# Side-chain swaps in an antibody Fv against YtxJ

The target was the bacillithiol system redox-active protein YtxJ from Paenimyroides baculatum.

Target sequence: MNWKVLENSNQIEEIKEASHNKLQLIFKHSTRCIISKMALKNFENDFLLHDVIDAYYLDLIDYRSISNEIADDFRITHQSPQILLIKDGKVVYNESHESIDANVLKEFV

Starting Fv, numbered sequentially along each chain: VH: EVQLVESGGGLVQPGGSLRLSCAASGFTFSSAIMHWVRQAPGKGLEWVGLIFPYNQVAIYDPKFQDRATISADNSKNTAYLQMNSLRAEDTAVYYCARSERLALAYWGQGTLVTVSS VL: DIQMTQSPSSLSASVGDRVTITCRASRDAGEYVNWYQQKPGKAPKVLIYYLNKLHEGVPSRFSGSGSGTDYTLTISSLQPEDFATYYCLQTGDEAYTFGQGTKVEIK

Backbone model:
């Protein structure tokens, strides 16, 4: 799977701008947490929407401050693991923990 | 109404094996995360491991890695714990649990395994 | 793996007392700490998840907090039904790890 790495606050505005043309996904991942590791693995195995969704990976161990900024900007409580789907500068879907399921994203295409 | 019912406990001799079952109902088993936790008499809780029934991947506390096997049968909504090379210190009540929001939110009532000659 | 060192191992308190139980993590566990109550002969039940979130149906006298590697469960006014053993659990690592437990006895 081809992840774009979210490691810079400037990318939040880039994601918002891009979301007007193509759906943007952020996967917040805690790299040491086994639940987050398996949620990521299952998501990677099930995600088939590469042509219509840009997917970003956010490492929560190294970049917690970026995660908090996303939560503030979009008014979505930070969770880990968590996915956010962004369209037209707004979060249109989010899910966390054991409920993360890439197949649900088909409903937004 | 989430329900978890453990079975398969009893008396086992040292060097023997246990095979426990956790029959689950009231939720979509294949998308849950199932855990095994044990408690020796008069002692604290000890996490044994978990399984993701969706892809059958199991993760263990390193203490149990070499002699425990956690598995799941999605057609029966059942998780299993197999442990080999049992010792007296493996005497415990064995619980299964389902996680929610990373916490162990649903527990069975446990099944007692006694390792004694 | 993150190890959780729980203290005290036991305590006695009167109804109405403020009770504080502490877990110290060997490494920062962040918000990935849960608290459980267990009564004799029963399975544990979750009180607090995600550091400080009260599980459904849990009385508001229970609260969780954390600072650095120290995590605390507080019972603001102890009730007779709070006689139990309490455990912390960290869930932010490659394995889950319980603290050793704290037995709370009512005087």
């Amino acid at each position: 799977m081809n992840w774009k790495v979210l490691e810079n606050s400037n990318q939040i505005e880039e994601i918002k701008e891009a979301s007007h043309n193509k759906l943007q996904l952020i996967f917040k991942h805690s790299t040491r947490c086994i639940i987050s590791k398996m949620a990521l693995k299952n998501f990677e195995n099930d995600f088939l929407l590469h042509d219509v969704i840009d997917a970003y990976y956010l490492d929560l161990i190294d970049y917690r401050s970026i995660s908090n900024e996303i939560a503030d900007d979009f008014r979505i409580t930070h969770q880990s693991p968590q996915i956010l789907l962004i369209k037209d500068g707004k979060v249109v879907y989010n899910e966390s923990h054991e409920s993360i399921d890439a197949n649900v994203l088909k409903e937004f295409v | 109404e989430v329900q978890l019912v453990e079975s398969g406990g009893g008396l086992v001799q040292p060097g023997g094996s246990l095979r426990l079952s956790c029959a689950a109902s009231g939720f979509t088993f294949s998308s849950a995360i199932m855990h095994w936790v044990r408690q020796a008499p008069g002692k604290g809780l000890e996490w044994v491991g978990l399984i993701f029934p969706y892809n059958q991947v199991a993760i263990y506390d390193p203490k149990f890695q070499d002699r425990a096997t956690i598995s799941a049968d999605n057609s029966k909504n059942t998780a299993y714990l197999q442990m080999n090379s049992l010792r007296a210190e493996d005497t415990a009540v064995y619980y299964c649990a389902r996680s929610e929001r990373l916490a162990l939110a649903y527990w069975g009532q446990g099944t007692l395994v006694t390792v004694s000659s | 793996d993150i190890q959780m060192t729980q203290s005290p191992s036991s305590l006695s308190a009167s109804v109405g007392d403020r009770v504080t139980i502490t877990c110290r993590a060997s490494r920062d566990a962040g918000e990935y700490v849960n608290w459980y109550q267990q009564k004799p002969g029963k399975a544990p039940k979750v009180l607090i998840y995600y550091l400080n979130k009260l599980h459904e149906g849990v009385p508001s006298r229970f609260s969780g907090s954390g600072s650095g590697t120290d995590y605390t469960l507080t019972i603001s006014s102890l009730q007779p039904e709070d006689f139990a053993t309490y455990y912390c659990l960290q869930t932010g690592d490659e394995a889950y790890t319980f603290g050793q437990g704290t037995k709370v006895e009512i005087k």

All structures and effects on binding here were computational predictions, not measurements.

## The second CDR loops

The first variant swapped Y to N at position 50 of VL, and its predicted strength of binding grew. The tyrosine, in CDR-L2, had rested against target Q79 and hydrogen-bonded to the backbone of target S80. The asparagine made no lasting contact, so the contacts did not explain the gain. A smaller polar side chain may simply have been easier to accommodate beside this loop. The variant became the parent sequence, the best design so far and the base for further swaps.

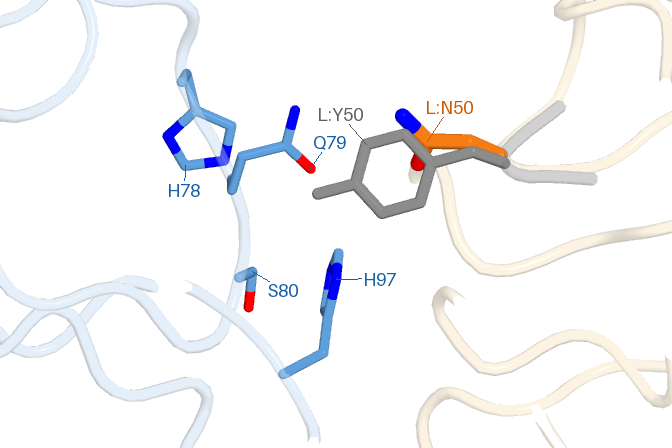
Y to N at position 50 of VL, with the old side chain in gray, the new one in orange and target H78, Q79, S80 and H97 in blue. Only one of the repeated predictions is pictured each time, with dashes for its possible hydrogen bonds; a bond that most other predictions lack is treated as absent in the text.

Next came L to I at position 50 of VH, in CDR-H2. Against the parent sequence, this variant won on predicted affinity. Leucine had only grazed target I34 and I35, whereas isoleucine settled against I34. The two side chains are the same size and similarly hydrophobic, so branching closer to the backbone probably gave a better fit to this nonpolar patch. The swap was kept.

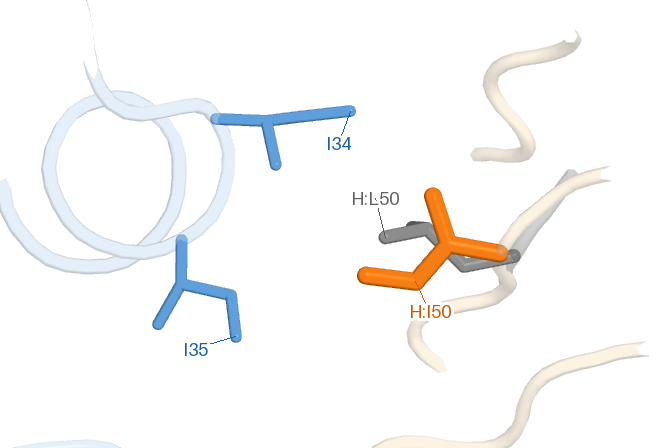
L to I at position 50 of VH, with target I34 and I35.

## CDR-L3 and the target around R32

The variant with G to D at position 92 of VL was expected to lose affinity for the target. Glycine had lightly brushed target R32 and C33, and aspartate added a hydrogen bond to target S30. That bond may not have repaid the cost of pulling a carboxylate partly out of water, or the loop may have needed glycine's backbone freedom. Glycine stayed.

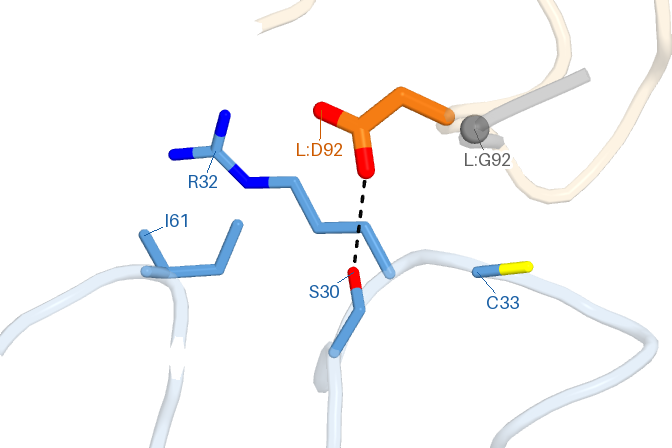
G to D at position 92 of VL, with target S30, R32, C33 and I61.

With E to I at position 94 of VL, the modelled affinity appeared lower than that of the parent sequence. Glutamate had formed a salt bridge with target K37 while its backbone hydrogen-bonded to the backbone of target R32. Isoleucine made neither interaction here and only skimmed target R32, I34 and K37. A hydrocarbon side chain was probably a poor replacement for the lysine's charge partner, and the swap was dropped.

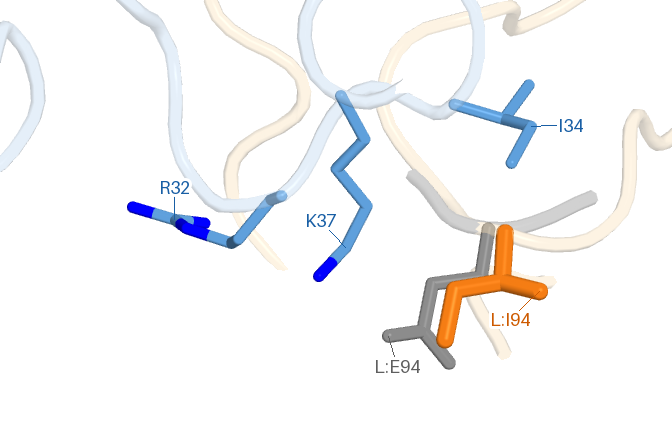
E to I at position 94 of VL, with target R32, I34 and K37.

## The helix carrying target K37 and K41

One variant combined V to E at position 57 of VH with H to Q at position 55 of VL. For this pair, the computed strength of binding grew. VH V57 had leaned on target M38, and glutamate preserved that contact while adding a salt bridge to target K41. Its methylene groups can lie against a methionine while its charged tip reaches a lysine. VL position 55 had no persistent contact before or after, which made the salt bridge a plausible explanation, although neither swap was tested alone. Both were carried forward.

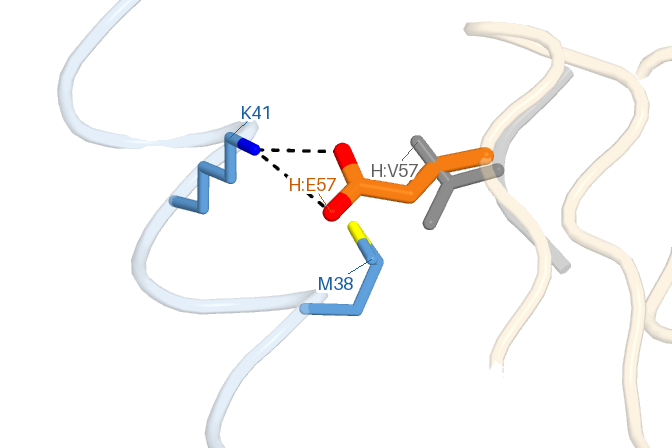
V to E at position 57 of VH, with target M38 and K41.

The next swap was E to W at position 94 of VL, which lost to the parent sequence on predicted affinity. Tryptophan retained the backbone hydrogen bond to target R32 and lay against target I34 and K37, but it could not form the salt bridge. Extra nonpolar contact apparently did not make up for the missing charge pair, so VL E94 remained.

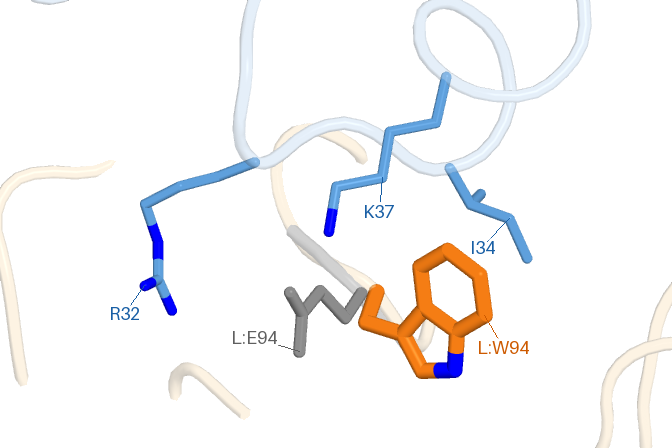
E to W at position 94 of VL, with target R32, I34 and K37.

## CDR-L1 and the patch around target I34

A variant pairing I to L at position 50 of VH with Y to H at position 32 of VL was predicted to lose affinity. In the parent sequence, VH I50 by now touched both target I34 and I35, while leucine reached only I34. Histidine kept the tyrosine's contact and hydrogen bond with target S80 but lost the hydrogen bond to target S30. VH I33 also came away from target E98. Undoing the earlier favorable swap probably contributed, so the histidine's own effect could not be separated out. Neither swap was kept.

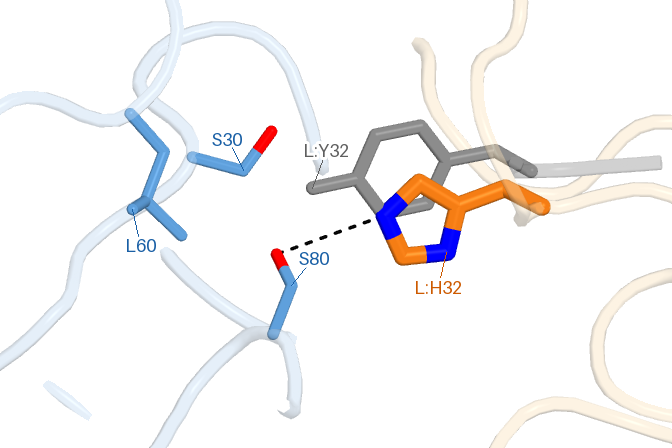
Y to H at position 32 of VL, with target S30, L60 and S80.

After A to V at position 29 of VL, the computed affinity seemed lower than that of the parent sequence. Neither residue engaged the target consistently, so the contacts offered no explanation. The bulkier valine might have disturbed the shape of CDR-L1. Alanine was retained.

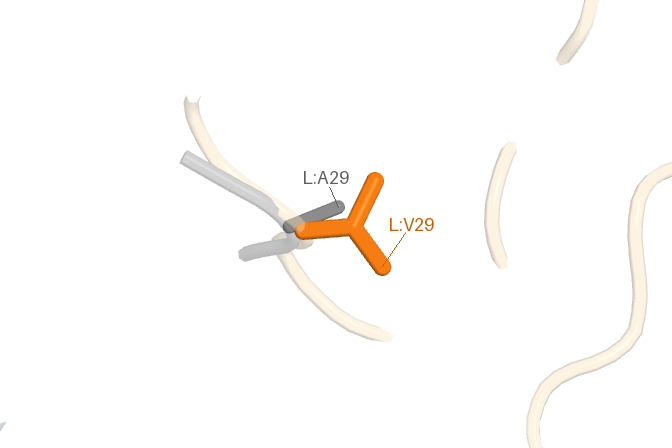
A to V at position 29 of VL, with no target residue near enough to be drawn.

The following variant carried F to I at position 52 and S to V at position 99, both in VH. Its predicted strength of binding shrank sharply. The phenylalanine had spanned target I34, I35 and M38, whereas isoleucine met only M38. VH S99 had been in marginal contact with target I35, and valine instead sat against target E98. VH I50 also lost target I35, and VH E57 lost target M38. Thinner coverage of the hydrophobic patch was a likely cause, although a nonpolar group beside an acid could also have hurt. Both swaps were discarded.

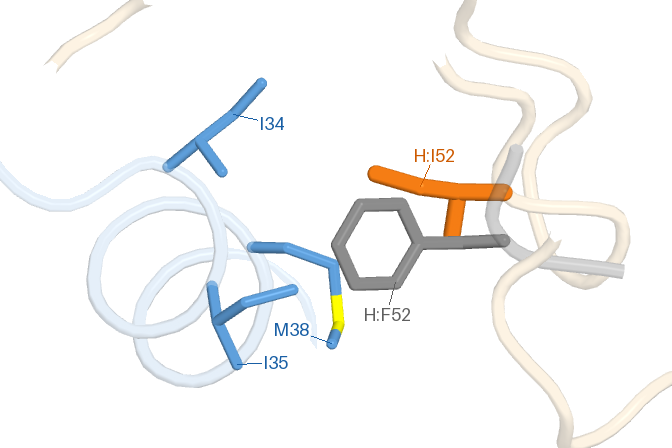
F to I at position 52 of VH, with target I34, I35 and M38.

## CDR-L3 and CDR-H1

Against the parent sequence, the variant with E to D at position 94 of VL lost on modelled affinity. Aspartate kept the salt bridge to target K37, but the backbone hydrogen bond to target R32 disappeared, as did the contact between VH I50 and target I35. Being one methylene shorter, aspartate may have reached the lysine only by shifting the loop. Together with the isoleucine and tryptophan results, this suggested that both charge and length mattered. Glutamate stayed.

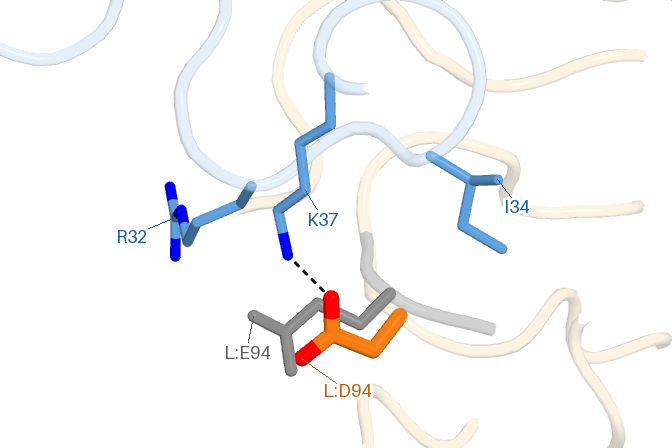
E to D at position 94 of VL, with target R32, I34 and K37.

Combining I to M at position 33 of VH with E to I at position 94 of VL was expected to cost a great deal of affinity. Methionine touched target I35 and E98, as the original isoleucine had. VL I94 held the backbone bond to target R32 this time and rested on target K37, but without a salt bridge, and VH I50 slipped off target I34. The VL swap had already been unfavorable in an earlier parent sequence, but the contacts did not clearly account for the larger drop here. The pair was set aside.

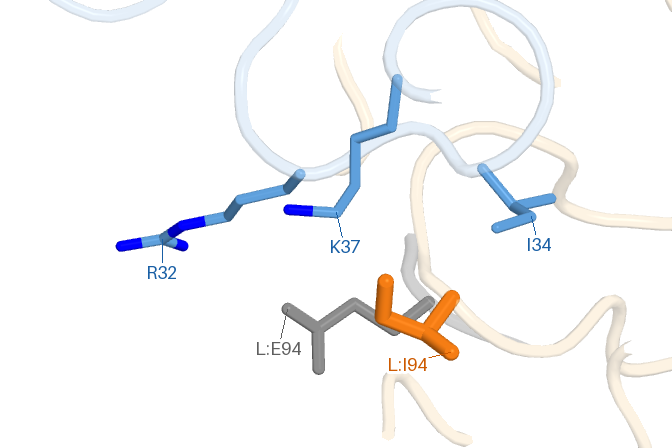
E to I at position 94 of VL, shown beside target R32, I34 and K37.

## CDR-H3 and target H97 and E98

With R to L at position 101 of VH, the predicted affinity appeared far lower than that of the parent sequence. Arginine had lain against target H97. Leucine kept the backbone hydrogen bond to target E98 but lost the histidine contact, and VH I50 lost target I35. Arginine's flat guanidinium group can stack on a ring, and the shorter, branched leucine probably could not supply a similar surface. The swap was not kept.

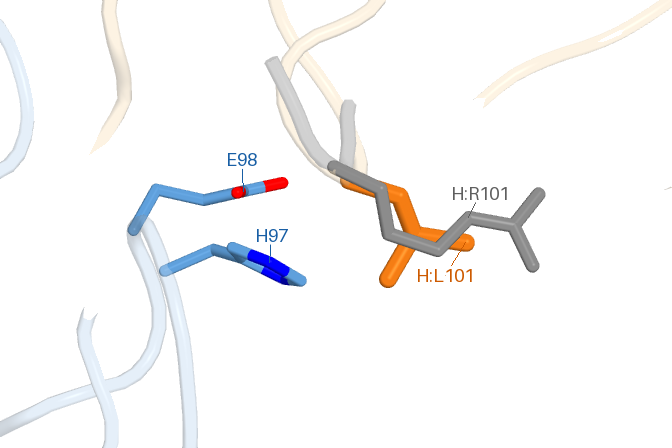
R to L at position 101 of VH, with target H97 and E98.

Three VH swaps then came together: I to V at position 33, R to F at position 101 and L to S at position 102. For this variant, the predicted strength of binding grew. Phenylalanine contacted target Q79 as well as H97 and kept the backbone bond to target E98, suggesting that a flat face mattered more there than a positive charge. Serine traded leucine's nonpolar contacts with target I35 and H97 for a hydrogen bond to H97 and a backbone bond to E98. Valine stayed against target E98 but gave up I35.

Elsewhere, VH S99 gained a hydrogen bond to target E98, VL N50 gained one to target Q79, and VH Y54 settled against target D46. VH I50 lost target I35, but VH E100 no longer sat near the like charge of target E98. No single swap could be credited, and all three entered the parent sequence.

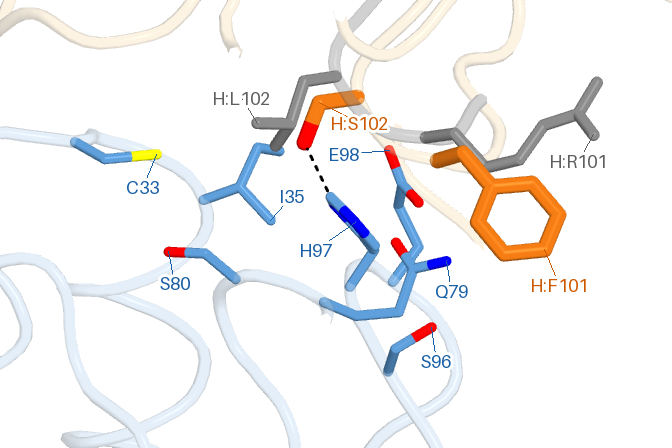
L to S at position 102 and R to F at position 101 of VH, with target residues including I35, Q79, H97 and E98.

Another variant joined S to N at position 102 of VH with Y to T at position 32 and T to Y at position 91 of VL. It lost heavily to the parent sequence on computed affinity. VL Y32 had covered target S30, C33 and S80 and hydrogen-bonded to both serines, while threonine made no stable contact. VL Y91 did press against target C33, which the old threonine had only brushed. VH N102 kept a bond to target H97 and reached target I35 and the S80 backbone, but lost the backbone bond to E98. VH F101 and VL N50 both let go of target Q79. Removing VL Y32 was a plausible cause, though not an isolated one, and the parent sequence stood.

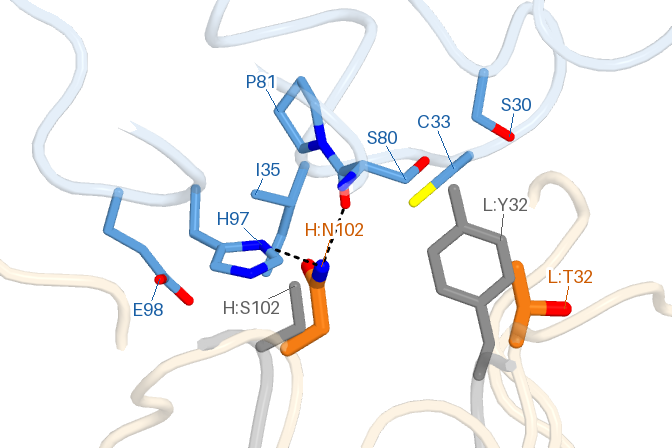
S to N at position 102 of VH and Y to T at position 32 of VL, with target residues including S30, C33, I35, S80 and H97.

The variant with S to Y at position 99 and S to D at position 102, both in VH, was predicted to lose much affinity. Tyrosine lay against target I35, H97 and E98 but gave up serine's hydrogen bond to E98. Aspartate lost the bonds to target H97 and E98 and hardly reached H97. VH V33 also left target E98, and the hydrogen bonds from VL N50 to target Q79 and VL D93 to target I34 vanished. Added bulk and a new negative charge near target E98 may together have unsettled the interface. Neither swap was adopted.

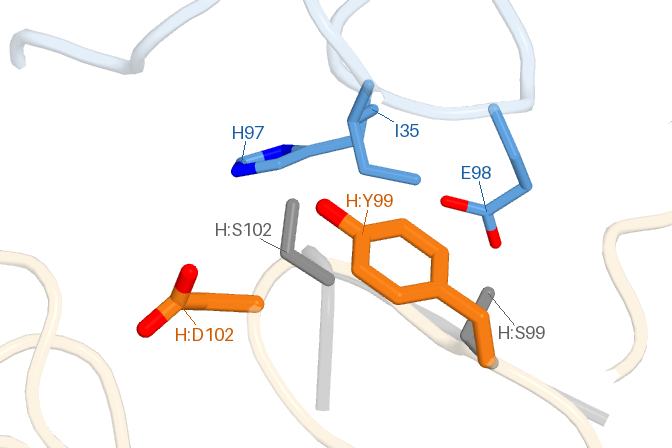
S to Y at position 99 and S to D at position 102 of VH, with target I35, H97 and E98.

## The whole interface

The best design overall carried V33, I50, E57, F101 and S102 in VH, with N50 and Q55 in VL. It was predicted to bind far better than the starting Fv, and its interface was modelled with confidence.

Final sequence: VH: EVQLVESGGGLVQPGGSLRLSCAASGFTFSSAVMHWVRQAPGKGLEWVGIIFPYNQEAIYDPKFQDRATISADNSKNTAYLQMNSLRAEDTAVYYCARSEFSALAYWGQGTLVTVSS VL: DIQMTQSPSSLSASVGDRVTITCRASRDAGEYVNWYQQKPGKAPKVLIYNLNKLQEGVPSRFSGSGSGTDYTLTISSLQPEDFATYYCLQTGDEAYTFGQGTKVEIK

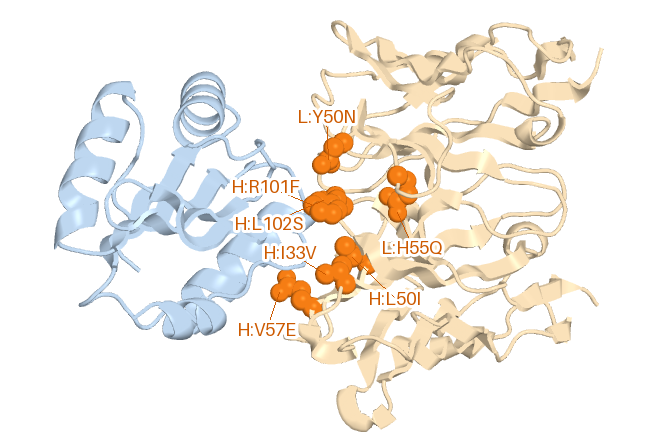
The final complex, with the target in pale blue, the binder in pale orange and the side chains that differ from the start as orange spheres.

The predictions favored a binder that covered target I34, I35 and M38 with well-fitted hydrophobic side chains, here VH I50 and the aromatic VH F52. Beside that patch, they favored glutamates facing the lysines, with VL E94 at target K37 and VH E57 at target K41. Around target H97 and E98, the preferred combination was a flat side chain at VH 101 and small hydrogen-bonding serines at VH 99 and 102, while VL Y32 served target S30 and S80. Support for VH 52, 57, 99 and 102 and VL 32 came only from combined swaps and was less certain.

The predictions also preferred asparagine to tyrosine at VL 50. They argued against shortening VL E94 or making it hydrophobic, and against leucine at VH 101, aspartate at VL 92, valine at VL 29, and bulk combined with negative charge in CDR-H3. New contacts seldom helped when they came at the expense of an existing salt bridge or backbone hydrogen bond.